User: Here are two sequences. The first is the target, a DUF985 domain-containing protein from Salinivirgaceae, and the second is an 85-residue minibinder.
Target: MKTEEQQIIENLNLKPHPEGGFFRETYRTPIFVAGKNLPESFGGRRNLSTSILFFLPAGNFSAFHRLRQDEVWYFHHGKGPVLHCIYPDNTYKKITLGPGIEHNQYPQFEIPANTLFAAQTIQNYALVGCLATPGFDFADLDMPPAAQLIKEFPDHQQIIKTLTRT
Starting binder: MAKALRRDLKNMFNILETLLARLAKSKDPKERKKIIAQILVYLDAILDYIERNAKRDRDDDDDDDDDERDREERERYYRRRRRRR

Predicted structure:
Amino acid sequence: MKTEEQQIIENLNLKPHPEGGFFRETYRTPIFVAGKNLPESFGGRRNLSTSILFFLPAGNFSAFHRLRQDEVWYFHHGKGPVLHCIYPDNTYKKITLGPGIEHNQYPQFEIPANTLFAAQTIQNYALVGCLATPGFDFADLDMPPAAQLIKEFPDHQQIIKTLTRT
Amino acid sequence: MAKALRRDLKNMFNILETLLARLAKSKDPKERKKIIAQILVYLDAILDYIERNAKRDRDDDDDDDDDERDREERERYYRRRRRRR
């Protein structure tokens, strides 16, 4: 008998993500932004935007990483994942993505470019949508080891150790 | 442009090496299968990146050719959608 998590992964044709969890790209616009119109770090053109489905089984996490893109997360199903953001100015923000607005949950949440960010589930799975603008490319993913991140953000050492795999 | 390409490839191979190290340390068959799937996803991304950028490595880092292709793809996209203002 298949679990609900297994049914979701199979029915949505999701694949394991290198950061953790499961994903599938569902949208990639054929409109491109030329590299000269993007920050130099991109090193070339990108699609205008992409979107994925992203699934975190219960007790899982997406490890701390950063992207060259802005990203917006949208709650879809399950129980809200906890998002952890460490901003370049050393500010830390922790939020729960979900439909319970009266309980201070966010139905969607923006993660600006170059923000160090992780997501986790505790007792329940979560299904979300993730929009990236400009469009996602694995070349834009930075997932440093814990030791490097702790040097960069020593005040946040505990959460970094918890939500990294190195 | 060539510097960005080498930087990106170095970073991508470093991440791949991290995944390989995790696989080498893992003994649980279910975990190993998941790590292998993660490696395959990332390896496919590296190969795609190399292929895309091999076409640009012929000393043509000028974005003018990319602008022309982008315009053609946008025109094709909106022609299918056909909107008038």
């Amino acid at each position: 008998m298949k679990t609900e998590e297994q049914q979701i992964i199979e029915n949505l044709n999701l694949k394991p993500h290198p950061e953790g969890g499961f994903f599938r790209e569902t949208y990639r616009t054929p409109i491109f932004v030329a590299g000269k119109n993007l920050p130099e770090s991109f090193g070339g053109r990108r699609n205008l935007s992409t979107s994925i489905l992203f699934f975190l089984p219960a007790g899982n996490f997406s490890a701390f990483h950063r992207l060259r893109q802005d990203e917006v997360w949208y709650f879809h199903h399950g129980k809200g994942p906890v998002l952890h953001c460490i901003y370049p100015d050393n500010t830390y923000k922790k939020i729960t993505l979900g439909p319970g607005i009266e309980h201070n949950q966010y139905p969607q949440f923006e993660i600006p470019a170059n923000t160090l960010f992780a997501a986790q589930t505790i007792q329940n799975y979560a299904l979300v949508g993730c929009l990236a603008t400009p469009g996602f490319d694995f070349a834009d993913l930075d997932m440093p080891p814990a030791a490097q991140l702790i040097k960069e953000f020593p005040d946040h050492q505990q959460i970094i150790k918890t939500l990294t795999r190195t | 442009m060539a510097k960005a390409l080498r930087r990106d490839l170095k970073n991508m191979f470093n991440i791949l090496e991290t995944l390989l190290a995790r696989l080498a340390k893992s003994k649980d068959p279910k975990e190993r299968k998941k790590i292998i799937a993660q490696i395959l996803v990332y390896l496919d991304a590296i190969l795609d990146y190399i292929e895309r950028n091999a076409k640009r490595d012929r000393d043509d880092d000028d974005d003018d050719d990319d602008d022309e292709r982008d315009r053609e793809e946008r025109e094709r996209y909106y022609r299918r959608r056909r909107r008038r203002r």
Where on the target does the binder sit, and what holds it there?

Reply: Every structure and every outcome discussed here is computed, and none is measured. In the model, binder helix 1 runs past target S41, R68, F138, A139 and M143. Its D8 forms a salt bridge with R68, and its M12 rests on F138 and A139. Helix 2 covers P16, H17, P18, F23 and F138, mostly through Q38, V41, Y42 and A45, while its R52 pairs with D137. Helix 3 lies along the loop residues P30, I31, F32 and R45, where D70 forms a salt bridge with R45. The site is therefore a greasy centre, with F138 at its heart, ringed by charged residues.

User: Take the triple mutant R7V/Y49L/R74K. In the parent sequence, R7 hydrogen-bonds to the backbone of target S41, Y49 lies against A139 and R74 against I31. What happens?

Reply: It scores below the parent sequence, which stays as it is. The model no longer settles on a confident placement, so there are no new contacts to read. Valine cannot make the side-chain hydrogen bond that R7 makes, which may contribute, but the three changes come together and none can be blamed alone.

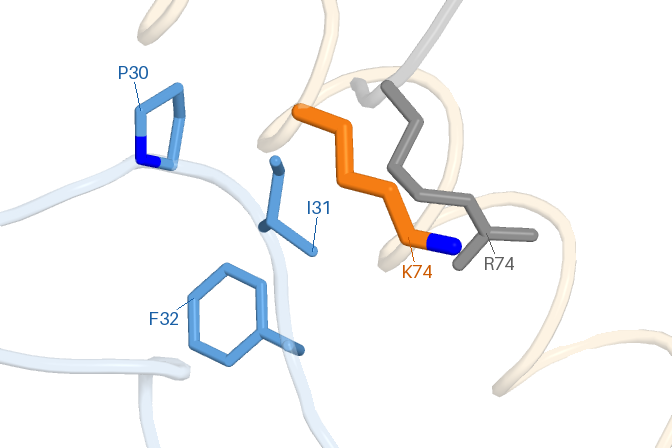
Close-up of R74K near target P30, I31 and F32, with the old side chain gray, the new one orange and the target blue, the mutant being laid onto the earlier design's pose. Here and below, any dashes link polar atoms that lie close in one sampled model; the description keeps to bonds found in a majority of the models.

User: Next is N14Y/L20V/A37G. N14 and L20 on helix 1 have no lasting target contact, and A37 on helix 2 touches P16. How does this mutant do?

Reply: It scores above the parent sequence and replaces it. Y14 now lies against target P145, V20 still contacts nothing, and G37 keeps only a trace of the P16 contact. Elsewhere, N11 gains a hydrogen bond to the backbone of L141, and K34 reaches F22. An aromatic ring suits a proline surface, so Y14 is a plausible contributor, though the three changes are not separated.

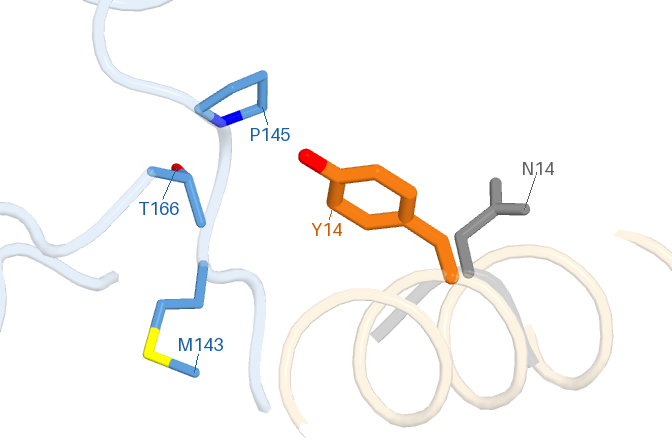
Close-up of N14Y beside target M143, P145 and T166.

User: With Y14 now in the parent sequence, what about Y14M/R22H/A45M? R22 lies along target R165 despite the like charge, and A45 sits on F138.

Reply: This one scores far below, so the parent sequence is kept. M14 loses P145 and only grazes Q148, while H22 stays on R165 and M45 stays on F138. Around them, V41 lets go of K15 and F138, and K34 of P16, although A4 gains G43 and I15 gains L141. The larger methionine at 45 may crowd its neighbours, but the changes cannot be told apart.

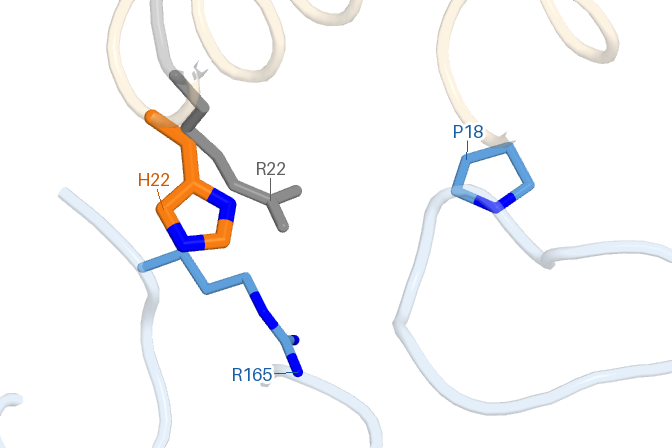
Close-up of R22H near target P18 and R165.

User: Now D8L/R56H/Y77L. D8 holds R68 in a salt bridge, R56 sits near R45 with the same charge, and Y77 rests on P30. What does the model say?

Reply: The triple mutant scores below the parent sequence and is not carried forward. L8 still lies against A139 but cannot pair with R68, and neither H56 nor L77 has a lasting contact. The whole pose shifts, bringing M1 onto G43. Losing a negative charge beside R68 is a likely cost, with the other two changes possibly adding to it.

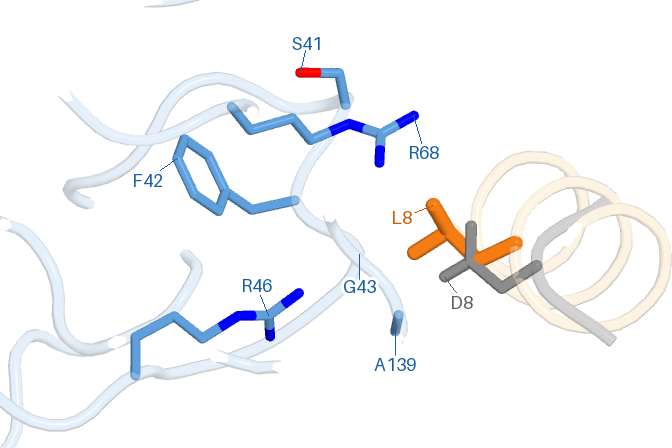
Close-up of D8L near target S41, F42, G43, R46, R68 and A139.

User: What does the single change Y78W do? Y78, on helix 3, only grazes P30 in the current parent.

Reply: It scores level with the parent sequence, which stays. W78 reaches I31, but D70 loses its contact with F32, and R69 moves away from R45. The new contact and the lost one may roughly cancel.

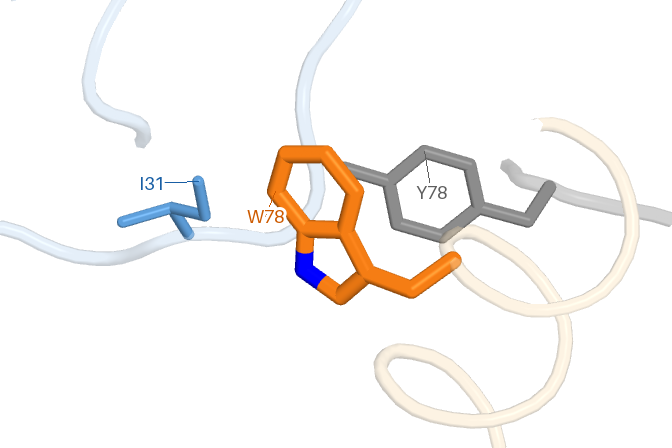
Close-up of Y78W near target I31, with the old binder laid onto the new pose.

User: And V41W, also on its own? V41 sits mid-helix 2, touching K15, P18, F23 and F138.

Reply: V41W scores far below the parent sequence, and the model finds no confident placement for it. Since this is a lone change, the drop belongs to it. The likely reason is size: V41 is already in contact with four target residues, and tryptophan is much bulkier.

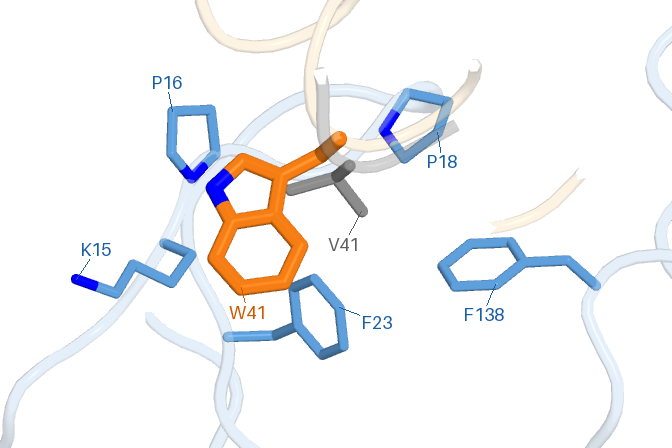
Close-up of V41W among target K15, P16, P18, F23 and F138.

User: Consider D8A/N11W/R69F. D8 pairs with R68, N11 hydrogen-bonds to the backbone of L141, and R69 sits near the like-charged R45.

Reply: The parent sequence holds, because this mutant scores far below it and again lacks a confident pose. Alanine cannot form the salt bridge to R68, and tryptophan is far larger than the asparagine it replaces. Either could matter, and R69F cannot be ruled out.

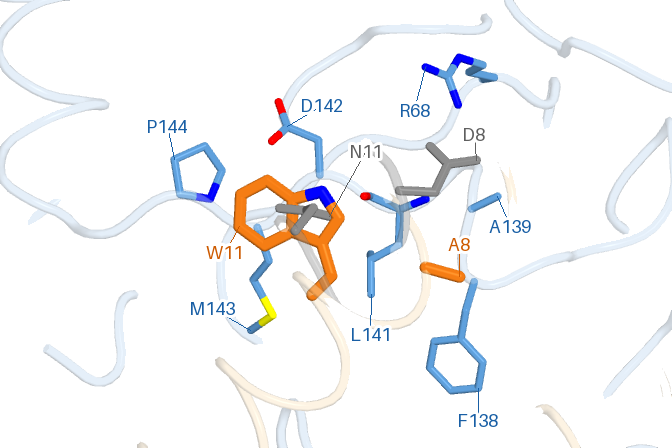
Close-up of D8A and N11W near target R68, F138, A139, L141, D142, M143 and P144.

User: What about L19V/V41I/Y42F? L19 brushes P18, V41 is the central residue again, and Y42 lies on P18 and F138.

Reply: This mutant scores below, and the parent sequence remains. F42 keeps both of its partners, V19 contacts nothing, and I41 holds F23 and F138 but gives up K15 and P18. There are gains too, with I15 reaching L141 and D67 forming a salt bridge with R45. Even isoleucine's small extra bulk may fit poorly at 41, but the company it keeps leaves that open.

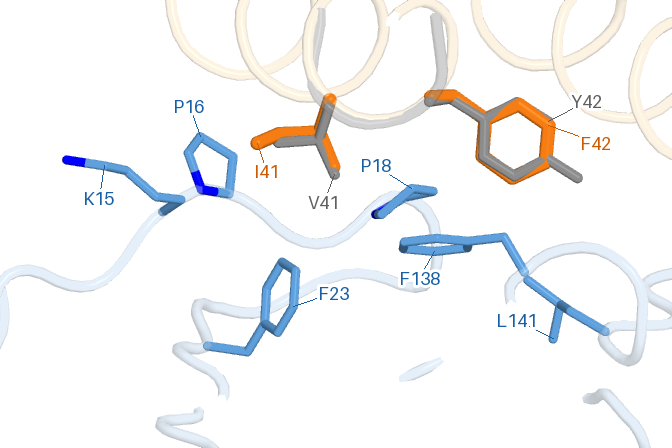
Close-up of V41I and Y42F near target K15, P16, P18, F23, F138 and L141.

User: Then R7Y/R22W/V41M, which touches the S41 hydrogen bond, the R165 contact and the central valine at once?

Reply: Far below the parent sequence is where this mutant scores, with no confident pose, so nothing is carried forward. Tyrosine and tryptophan bring bulk in place of charge, and methionine is longer than valine. Any of the three might be responsible.

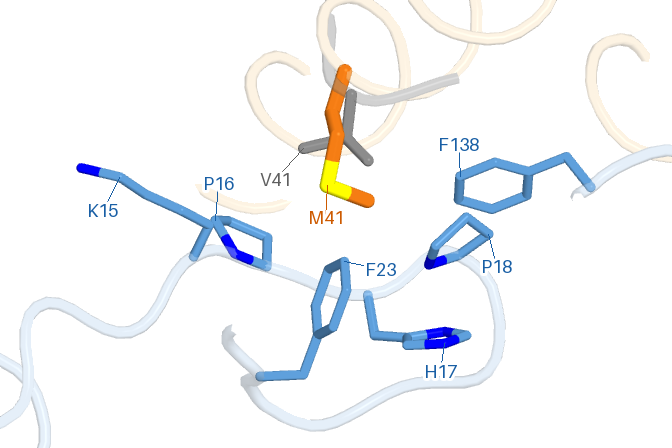
Close-up of V41M among target K15, P16, H17, P18, F23 and F138.

User: Back to position 78, with Y78M alone?

Reply: It scores about level, and the parent sequence is unchanged. M78 loses the faint touch on P30, while R69 comes to rest against R45. With so little contact there to begin with, position 78 probably has little to lose.

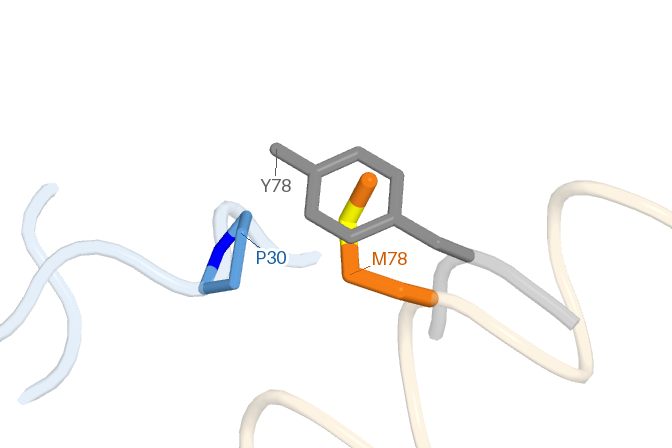
Close-up of Y78M near target P30.

User: How about K34V? K34, on helix 2, lies against P16 and F22.

Reply: K34V scores above the parent sequence and becomes the new parent. V34 stays on F22 and gives up P16. On helix 3, D70 now rests against R45 and E73 forms a salt bridge with it. A nonpolar side chain probably suits the F22 ring better than a charged lysine does.

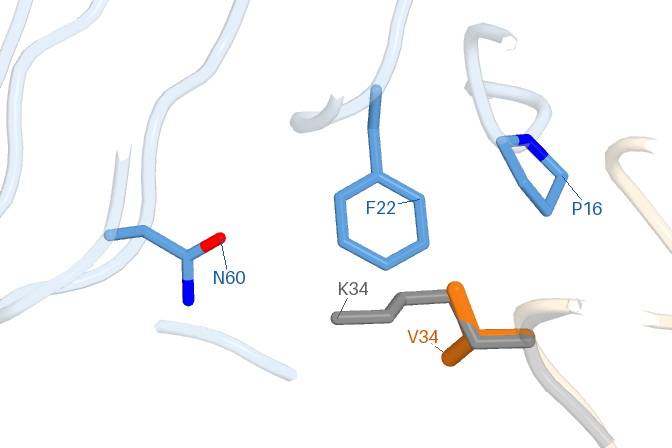
Close-up of K34V near target P16, F22 and N60.

User: With V34 in place, what does Y42S/K55A/D64E do? Y42 covers P18 and F138, while K55 and D64 have no lasting contact.

Reply: The mutant scores above the parent sequence and takes its place. The contacts do not explain why. S42 has only a slight touch on P18, A55 and E64 still meet nothing, and N11 loses its hydrogen bond to L141. V41 does gain contact with P18. No single change can be credited.

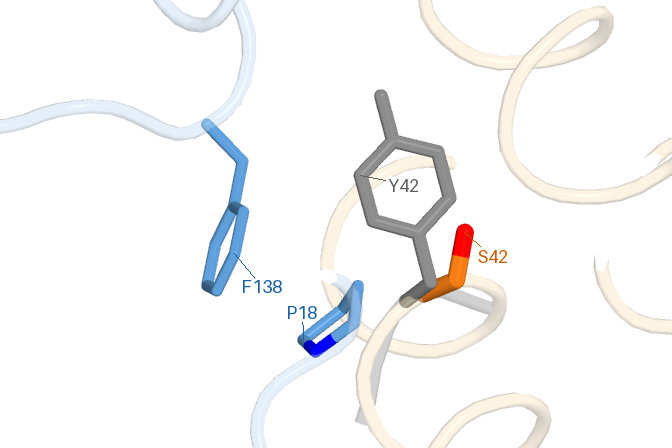
Close-up of Y42S near target P18 and F138.

User: Now N11K/R22Q/K25R. N11 and K25 contact nothing steadily, and R22 still lies on R165.

Reply: It scores level with the parent sequence, which is kept. K11 touches D142 but sits near the like-charged R68. Q22 stays on R165 without the charge clash, and R25 hydrogen-bonds to the backbone of R165. L19 also reaches P18. These apparent gains bring no predicted advantage, perhaps because K11 adds a repulsion of its own.

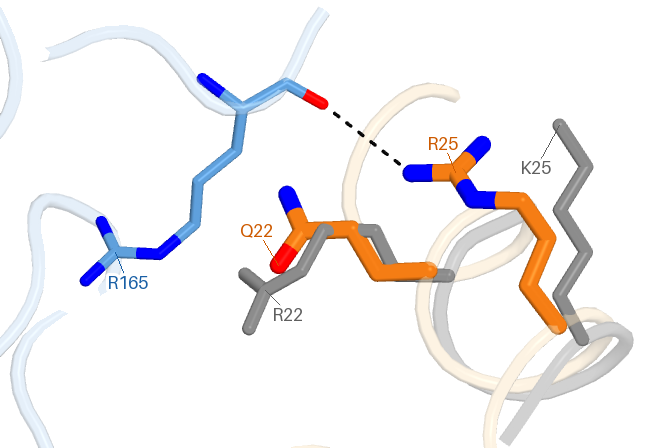
Close-up of R22Q and K25R near target R165.

User: What of L5R, on helix 1, where L5 has no steady contact with the target?

Reply: No real difference: it scores level, and the parent sequence stays. R5 meets no target residue either, and E73 loses its contact with F32. A position that faces no target residue offers little for a charge to act on.

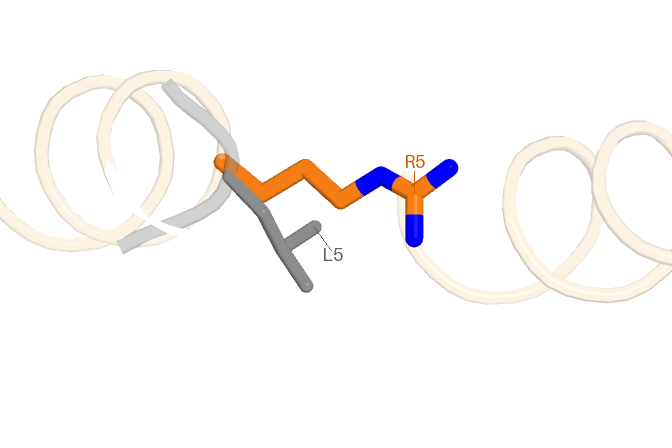
Close-up of L5R, with no target residue close enough to be drawn.

User: And A4V, where A4 just brushes G43?

Reply: A4V also scores level with the parent sequence and is not adopted. V4 makes fuller contact with G43, but glycine has no side chain to grip, so the gain is probably small.

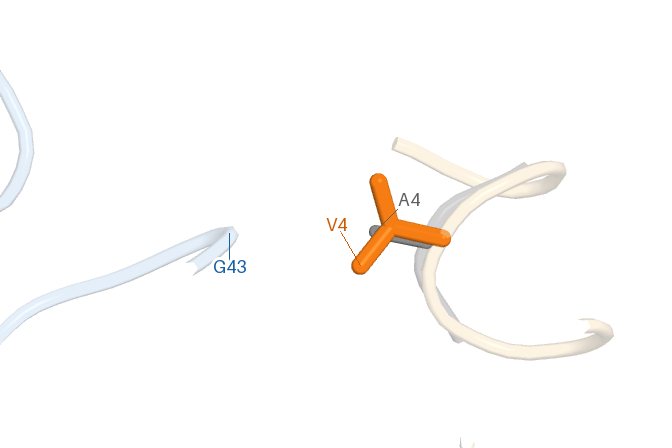
Close-up of A4V near target G43.

User: Then T18M? T18 sits on helix 1 against T166.

Reply: The score is again level, and the parent sequence stands. M18 keeps T166 and adds M143, while L19 reaches P18. The contacts do not show why this extra greasy surface earns nothing.

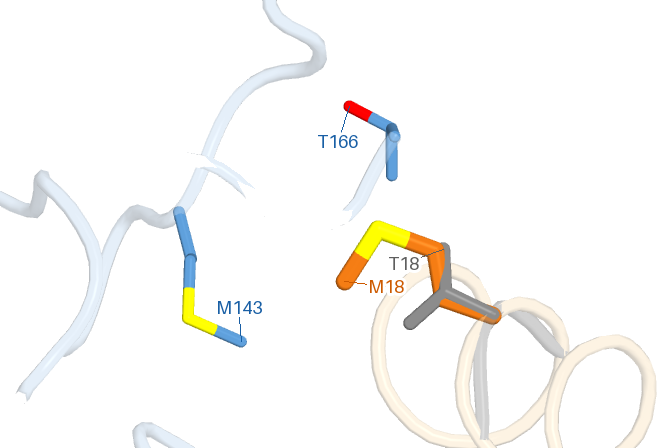
Close-up of T18M near target M143 and T166.

User: Which sequence is best overall, and how does it compare with the start?

Reply: The best is the parent sequence after Y42S/K55A/D64E. It carries N14Y, L20V, A37G, K34V and those three changes, and it scores far above the starting design.
Best design: MAKALRRDLKNMFYILETLVARLAKSKDPKERKVIIGQILVSLDAILDYIERNAARDRDDDDDEDDDERDREERERYYRRRRRRR

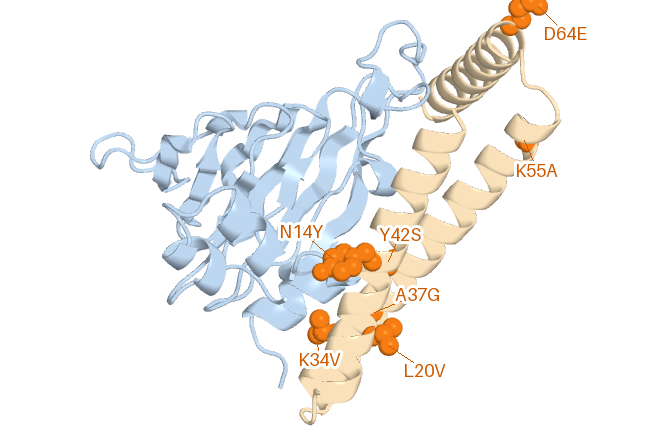
The whole final complex, with the target pale blue, the binder pale orange and the side chains that differ from the start shown as orange spheres.

User: So what does this target want from a binder?

Reply: The predictions favor a compact, nonpolar centre. V41 meets P18, F23 and F138, and valine is the best residue tried there: tryptophan alone drops the score far below, and isoleucine and methionine appear only in losing mutants. M12 and A45 also cover F138, and A45M, tested only in company, gives no reason to enlarge 45. At 34, a small nonpolar residue facing F22 beats lysine.

Around the centre, charge should be matched. An acid at 8 suits R68, since both mutants without it score below, though each has other changes. D70 suits R45, and R52 suits D137. R7 is worth keeping for its hydrogen bond to S41, again with that doubt. Tyrosine at 14 looks useful against P145.

Some positions are forgiving. Y78 accepts tryptophan or methionine, R22 accepts glutamine alongside other changes, and 4, 5 and 18 tolerate the changes tried. What to avoid is bulk at 41 and the loss of the acid facing R68. An added contact is no guarantee of a better predicted score.